The target is ribosomal protein L7Ae from Lutispora thermophila, possibly one domain of it, and the binder is a nanobody; both are numbered sequentially along the chains shown.

Target: MLGMAYKAGQVVTGEDTTRNAIRKNRVKLLIIAEDASDNTKKRFINSSVYYNVPYVICLTKIEMSRSLGQKIRSVAGIIDEGIAKYLMNLVENCV

Starting nanobody, the first reference: QVQLVESGGGLVQTGDSLRLSCAASGRTSSRYDMGWFRQAPGKERELVAAILDDNGDPYYADFAKGRFTISRDNAKNMLYLRMSSLKPEDTAVYYCAAWRRGLFSTNEEYINYWGQGTQVTVSS

Folding the sequences together gives this model.
Amino acid sequence: MLGMAYKAGQVVTGEDTTRNAIRKNRVKLLIIAEDASDNTKKRFINSSVYYNVPYVICLTKIEMSRSLGQKIRSVAGIIDEGIAKYLMNLVENCV
Amino acid sequence: QVQLVESGGGLVQTGDSLRLSCAASGRTSSRYDMGWFRQAPGKERELVAAILDDNGDPYYADFAKGRFTISRDNAKNMLYLRMSSLKPEDTAVYYCAAWRRGLFSTNEEYINYWGQGTQVTVSS
Repeated sequence: MLGMAYKAGQVVTGEDTTRNAIRKNRVKLLIIAEDASDNTKKRFINSSVYYNVPYVICLTKIEMSRSLGQKIRSVAGIIDEGIAKYLMNLVENCV
Repeated sequence: QVQLVESGGGLVQTGDSLRLSCAASGRTSSRYDMGWFRQAPGKERELVAAILDDNGDPYYADFAKGRFTISRDNAKNMLYLRMSSLKPEDTAVYYCAAWRRGLFSTNEEYINYWGQGTQVTVSS
């Protein structure tokens, strides 16, 4: 799911890119890796709450990189509202 | 299951301080984060403060920064909100809330448990 959404331009990754997208209200769901550093978690949780973006702490950095076909990433921002809702309904697998 | 009961609300004057308490029924699972929301008359319920997942610092809404302090006592299953320098615009029903750790939305979509609310009224 994430890999195809990423190729379709419906997912942003990378801390700076994702932070900017959150500030511009483009992100509909923020995914924060379970093994992200405490500073990364704090920074992105605070941003998501401030900008009213739902977040989920799910997947290791390795699992996220495999899903995206990308470098090791701590965060991913879902741009598409439909994909975000679908993923939120699946969140029980992460908790 | 978790039940949440707020207390400590009341009528106070501008500039006063007040401490709200929230008792969780039985043991609070380590799987839940907690926070405070409020709803003023004619307005939507809004986040006041939260103790989120592995974040070391609590989150505060802009209107609460510097005036309100949230704290959690896991041994007693208590959540607290100390409010100082209260203003008439802080008048609202204050709600304790709990949700599964690692999943949160300010639009309340993923809140699992709500208290009944406690009224805080700040007069001029």

The structures and the outcomes below are all computed, judged from modelled interfaces rather than measured in any experiment.

The first variant carried two mutations in CDR3, T to V at position 106 and Y to A at position 110. In the reference, T106 packed against the target's V49 and hydrogen-bonded to its N52, while Y110 rested on the target's M88. The pair was predicted to bind worse, so the reference stayed as it was. Neither new side chain was placed reliably, so there are no new contacts to read. Valine cannot replace threonine's hydrogen bond and alanine has no ring to cover M88, so either loss may have mattered; the pair does not say which.

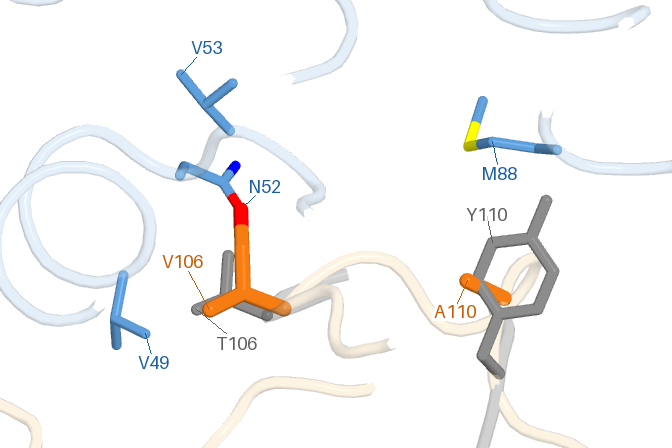
T106V and Y110A in close-up, with the old side chains in gray, the new ones in orange and the target's V49, N52, V53 and M88 in blue. In every panel, a dashed line is a polar contact in that particular model; some don't hold up in repeat predictions, and the text doesn't count them.

The next variant joined D to E at position 54 in CDR2 with L to R at position 103 in CDR3. D54 had formed a salt bridge with the target's K41, and L103 had packed on V56 and V91 of the target. Predicted binding was stronger, and both mutations entered the reference. E54 kept the salt bridge and also touched the target's I57. R103 still covered V56 and V91 and now reached E92, although the binder's R100 lost its contact with V95. Opposite charges on R103 and the target's E92 probably suit each other, but the two mutations were not separated.

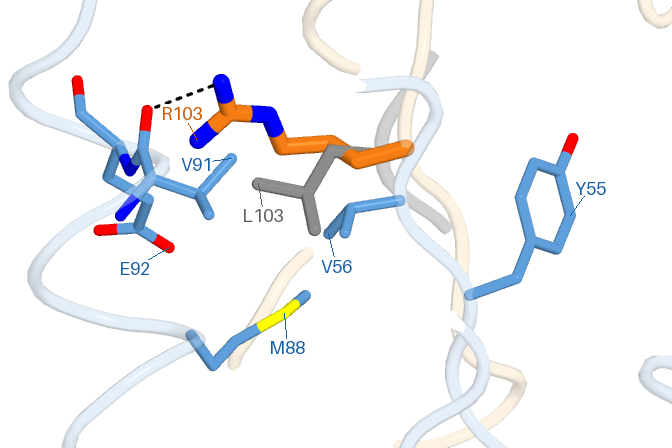
L103R in close-up, with the target's Y55, V56, M88, V91 and E92.

Two CDR3 mutations followed together: F to Y at position 104 and T to L at position 106. F104 lay against the target's V49 and Y55 and shared a backbone-to-backbone hydrogen bond with Y55; T106 hydrogen-bonded to the target's N52. This variant was predicted to bind far worse and was dropped. The model gave no dependable placement for either new residue. Leucine cannot make threonine's hydrogen bond, and tyrosine brings a polar hydroxyl to a largely hydrophobic contact, so both changes are plausible culprits.

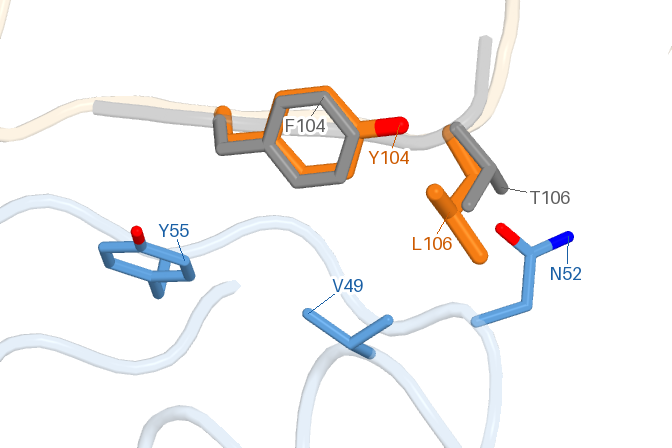
F104Y and T106L in close-up, with the target's V49, N52 and Y55.

F to Y at position 104 was then made alone, against the same contacts with the target's V49 and Y55. By itself the mutation was predicted to be severely harmful, and the reference kept F104. Y104 again had no trustworthy placement. The only chemical difference is the added hydroxyl, which was probably a poor fit for the site. This variant shows that F104Y alone is enough for a large predicted loss, while leaving the effect of T106L unknown.

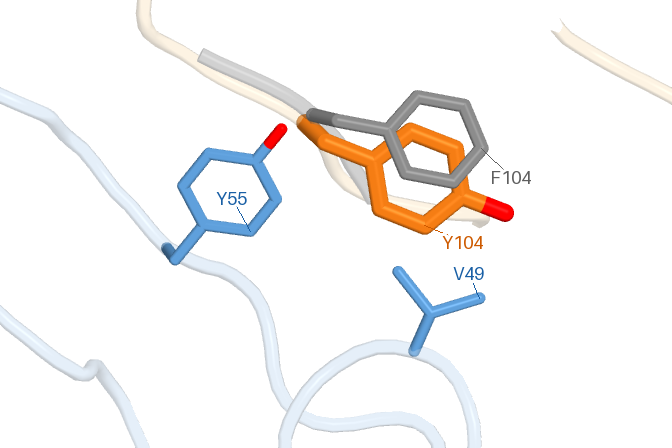
F104Y in close-up, with the target's V49 and Y55.

At position 110, Y was changed to F. The tyrosine had packed on the target's M88. The mutation was predicted to be helpful, and F110 joined the reference. The new ring touched both M88 and V56 of the target. Losing a polar hydroxyl may have let the ring sit more comfortably beside these nonpolar side chains, though the chemical change is small.

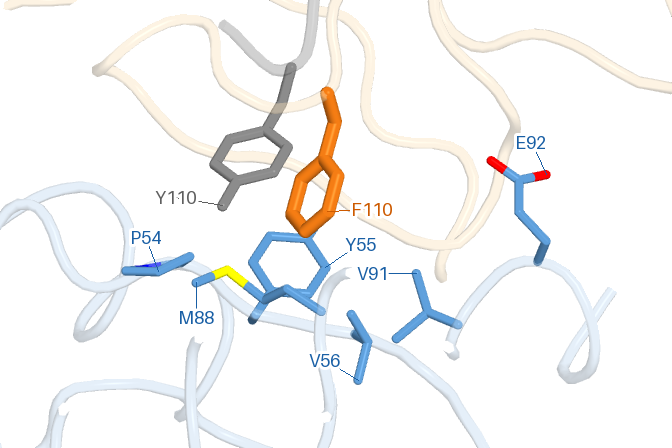
Y110F in close-up, with the target's P54, Y55, V56, M88, V91 and E92.

Another variant paired L to M at position 52 in CDR2 with R to V at position 103 in CDR3. L52 packed on the target's I45. R103 packed on V56 and V91, and its side chain hydrogen-bonded to the backbone of V91. Predicted binding was far weaker, and neither mutation was kept. Both new side chains lacked a reliable position. Valine is shorter than arginine, uncharged and unable to make that hydrogen bond, which may explain part of the loss, but the share due to L52M cannot be told.

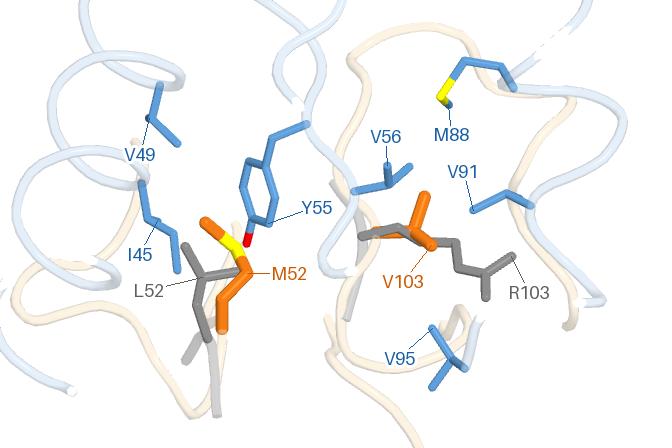
L52M and R103V in close-up, with the target's I45, V49, Y55, V56, M88, V91 and V95.

In CDR2, N was changed to L at position 55. N55 had hydrogen-bonded to the target's D38. The variant was predicted to bind better and became the reference. L55 gave up that hydrogen bond and packed on the target's K42 and I45 instead. The likely gain is hydrophobic contact, since leucine suits isoleucine and the carbon chain of lysine better than a polar asparagine does.

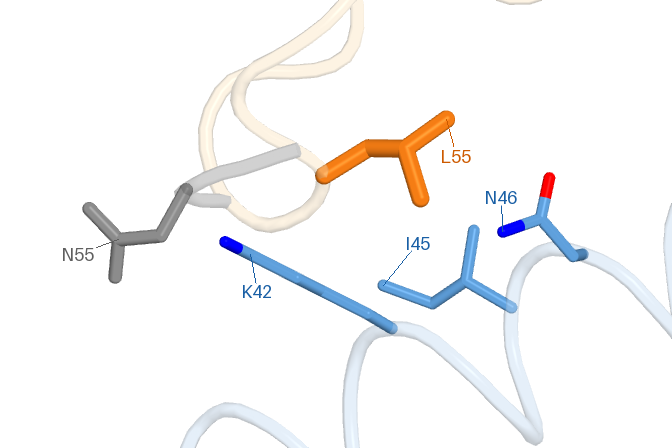
N55L in close-up, the old binder laid onto the new pose, with the target's K42, I45 and N46.

The following variant combined L to I at position 55 with R to L at position 103. L55 packed on the target's K42 and I45; R103 packed on V56 and hydrogen-bonded through its side chain to the backbone of V91. The pair was predicted to bind far worse, and the reference was unchanged. I55 kept both of its contacts, whereas L103 retained only V56. Elsewhere, E54 exchanged its salt bridge with the target's K41 for packing on I45, and F110 lost V56. Leucine cannot make arginine's hydrogen bond, so position 103 is the likelier source of the loss, though this pair does not prove it.

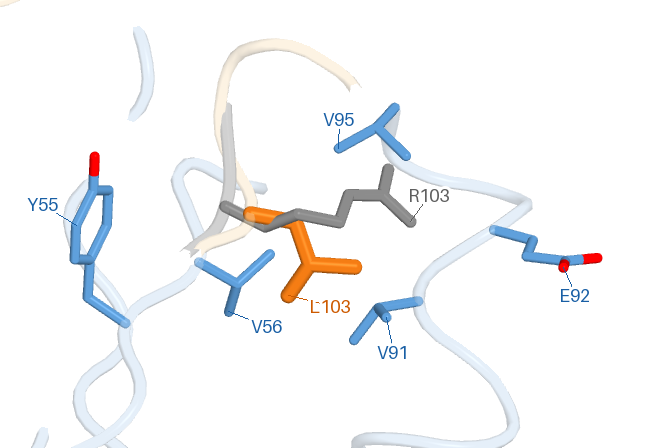
R103L in close-up, with the target's Y55, V56, V91, E92 and V95.

L to M at position 55 was next combined with F to Y at position 104. L55 touched the target's K42 and I45, and F104 held V49 and Y55 along with its backbone hydrogen bond to Y55. Together they were predicted to be harmful, and both were left out. M55 packed on I45 and N46 rather than K42, while Y104 preserved every listed contact of F104. Y59 gained N46, F110 gained V91, and T106 moved from V49 to N52. These contacts do not account for the weaker prediction; the hydroxyl on Y104 remains a possible cause.

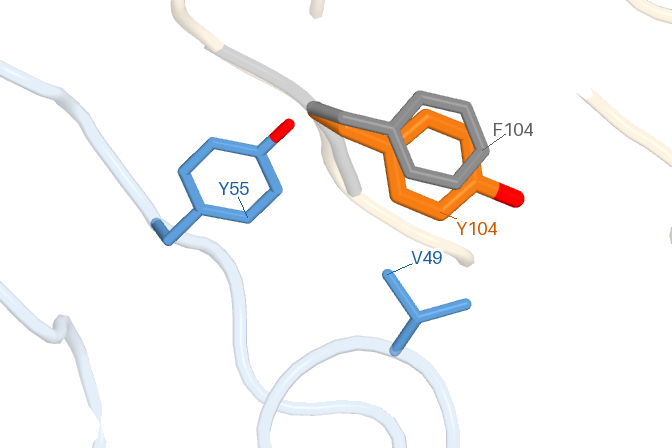
F104Y in close-up, with the target's V49 and Y55.

Position 104 was also changed from F to S, replacing the ring that packed on the target's V49 and Y55. The mutation was predicted to be severely harmful, and F104 stayed. S104 could not be placed with confidence. Serine is small and polar, so it probably cannot supply the hydrophobic surface that phenylalanine offered.

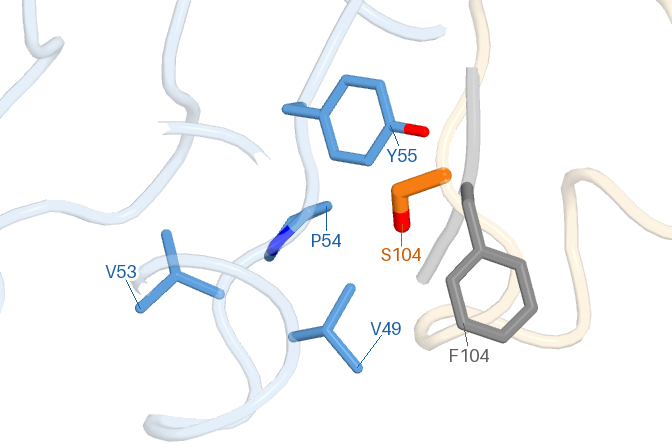
F104S in close-up, with the target's V49, V53, P54 and Y55.

Two neighbouring CDR2 mutations came together: L to I at position 52 and D to W at position 53. L52 made only marginal contact with the target's I45, V49 and Y55, and D53 had no steady contact with the target. Predicted binding was stronger, and both mutations were carried forward. I52 now packed on I45, while W53 still had no lasting partner. E54 also packed on I45 but lost its salt bridge with K41. Firmer hydrophobic contact at I45 may have helped; what W53 contributed is not visible in the contacts.

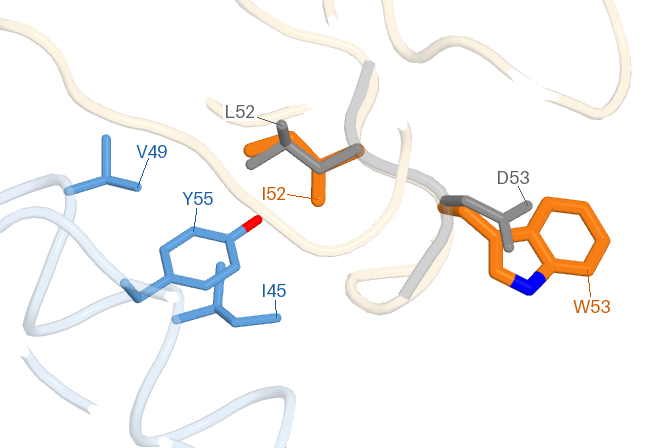
L52I and D53W in close-up, with the target's I45, V49 and Y55.

At position 54, E was changed to H. E54 packed on the target's I45 and I57. The mutation was predicted to be harmless, with binding about the same, so the reference kept E54. H54 held both contacts, and L55 gained one with the target's N46. With no salt bridge to K41 left in the reference, giving up the negative charge probably cost little.

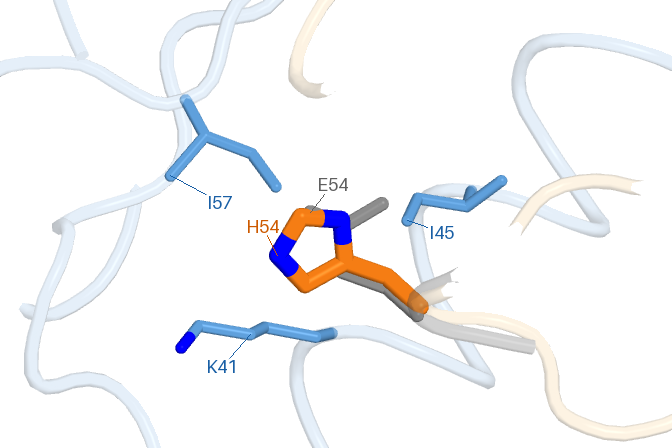
E54H in close-up, with the target's K41, I45 and I57.

R to Y at position 103 was made alone. R103 packed on the target's V56 and V91, and its side chain hydrogen-bonded to the backbones of V91 and C94. The variant was predicted to bind worse, and R103 was retained. Y103 packed on V56, E92 and V95, but the contact with V91 and both hydrogen bonds disappeared. Tyrosine's extra packing apparently did not make up for the lost polar contacts.

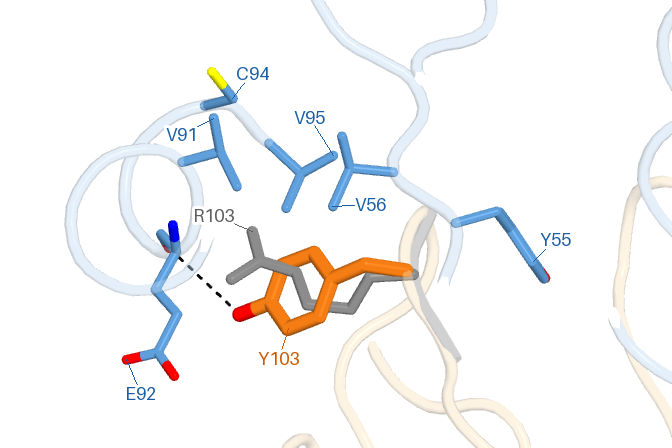
R103Y in close-up, with the target's Y55, V56, V91, E92, C94 and V95.

G was changed to V at position 102, where the glycine shared a backbone-to-backbone hydrogen bond with the target's I57. Predicted binding was far weaker, and G102 stayed in the reference. V102 kept that bond and added packing on the target's V95, but the binder's pose shifted, and R103 lost both its packing on V91 and its hydrogen bond to the V91 backbone. Valine's added bulk probably disturbed a close approach that glycine allowed.

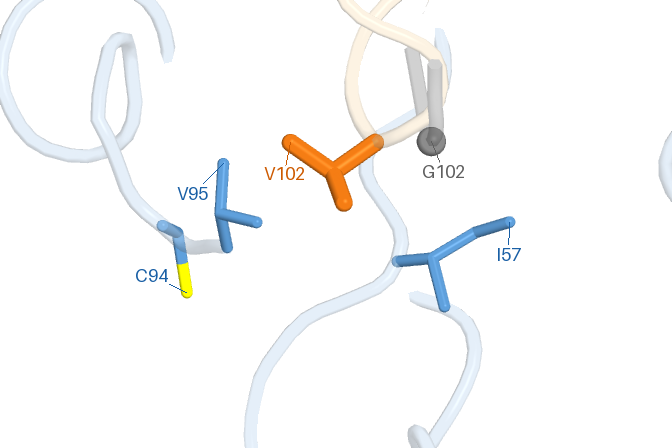
G102V in close-up, with the target's I57, C94 and V95.

F to D at position 104 again concerned the ring on the target's V49 and Y55. It was predicted to be severely harmful and was not adopted. D104 kept the backbone bond to Y55 and touched P54 and Y55, but lost V49. Around it, R103 lost V56 and V91 while its backbone gained a hydrogen bond to Y55, and contact with P54 passed from S105 to N107. A charged side chain is a likely mismatch for this mostly hydrophobic site.

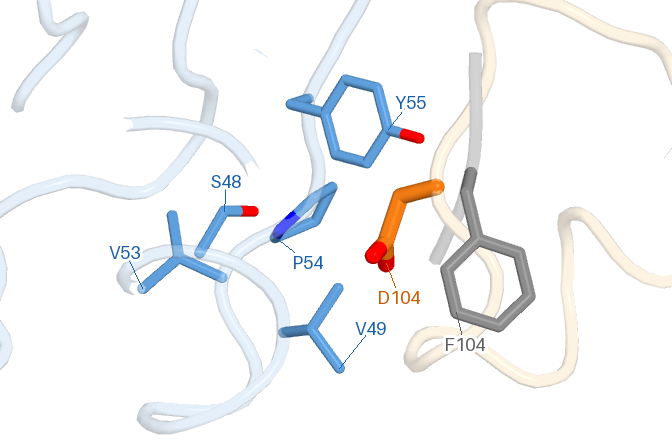
F104D in close-up, with the target's S48, V49, V53, P54 and Y55.

Position 110 was returned from F to Y. F110 packed on the target's V56, M88 and V91. The change was predicted to be harmless, leaving binding about the same, and F110 was kept. Y110 touched only M88, and R103 lost its packing on V91. The contacts do not explain why this thinner interface scored no penalty, but the earlier advantage of phenylalanine seems to depend on the residues around it.

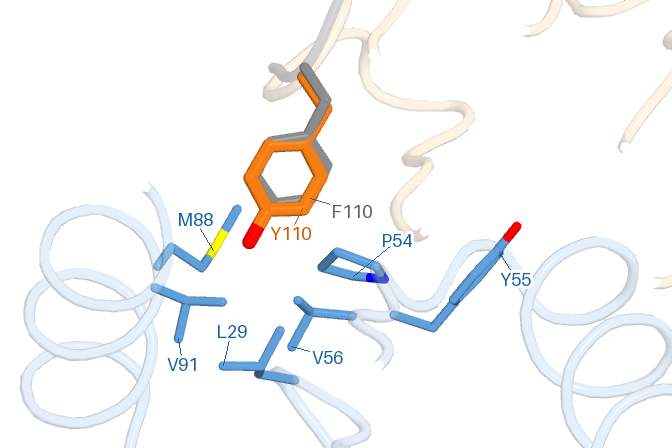
F110Y in close-up, with the target's L29, P54, Y55, V56, M88 and V91.

F to G at position 104 removed the side chain that lay on the target's V49 and Y55. The variant was predicted to bind far worse, and the reference was unchanged. G104 still made the backbone hydrogen bond with Y55, but all the side-chain packing was gone. That bond alone was apparently not enough; the ring seems to matter too.

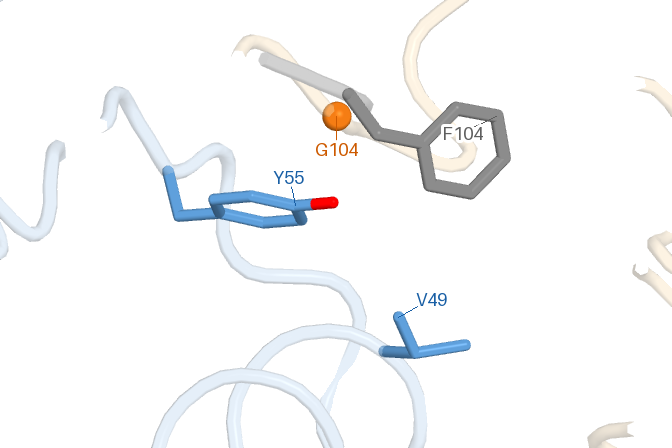
F104G in close-up, with the target's V49 and Y55.

The best design overall was therefore the reference that carried L52I, D53W, D54E, N55L, L103R and Y110F. It was predicted to bind far better than the starting nanobody, with a confidently modelled interface.

Final nanobody: QVQLVESGGGLVQTGDSLRLSCAASGRTSSRYDMGWFRQAPGKERELVAAIIWELGDPYYADFAKGRFTISRDNAKNMLYLRMSSLKPEDTAVYYCAAWRRGRFSTNEEFINYWGQGTQVTVSS

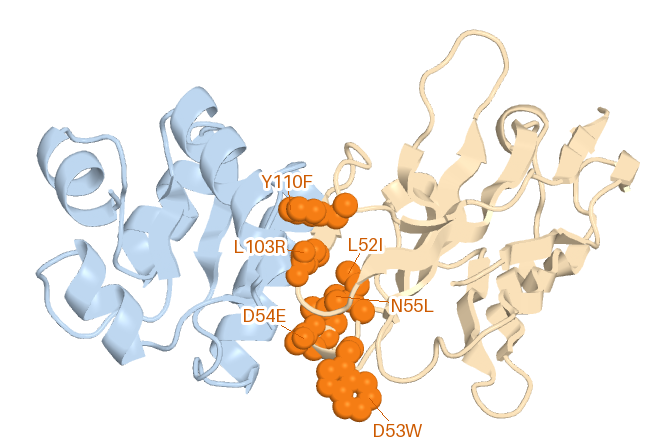
The whole final complex, with the target in pale blue, the binder in pale orange and the side chains that differ from the start as orange spheres.

For this target, the predictions favor a binder whose CDR3 carries the core of the interface. Position 104 wants phenylalanine against the target's V49 and Y55: tyrosine, serine, aspartate and glycine each brought a large predicted loss when tried alone. Position 103 favors arginine, which can pack on V56 and V91 and hydrogen-bond to the backbone near the end of the target chain. Tyrosine alone was worse there, and valine and leucine did badly, though only alongside other mutations. Position 102 is best left as glycine, since valine's bulk was costly. At position 110 an aromatic ring over M88 is favored; phenylalanine helped once, but tyrosine later did about as well. T106 is worth keeping for its hydrogen bond to N52, with the caution that its replacements were never tested alone.

CDR2 adds a hydrophobic edge around the target's I45. Leucine at position 55 has the clearest support, as it improved the prediction alone. Isoleucine at position 52 looks suitable, but it arrived with W53, whose role is unclear. Position 54 seems tolerant, accepting histidine in place of glutamate. The main things to avoid are polar, charged or missing side chains at 104, added bulk at 102, and the loss of arginine's hydrogen bonds at 103.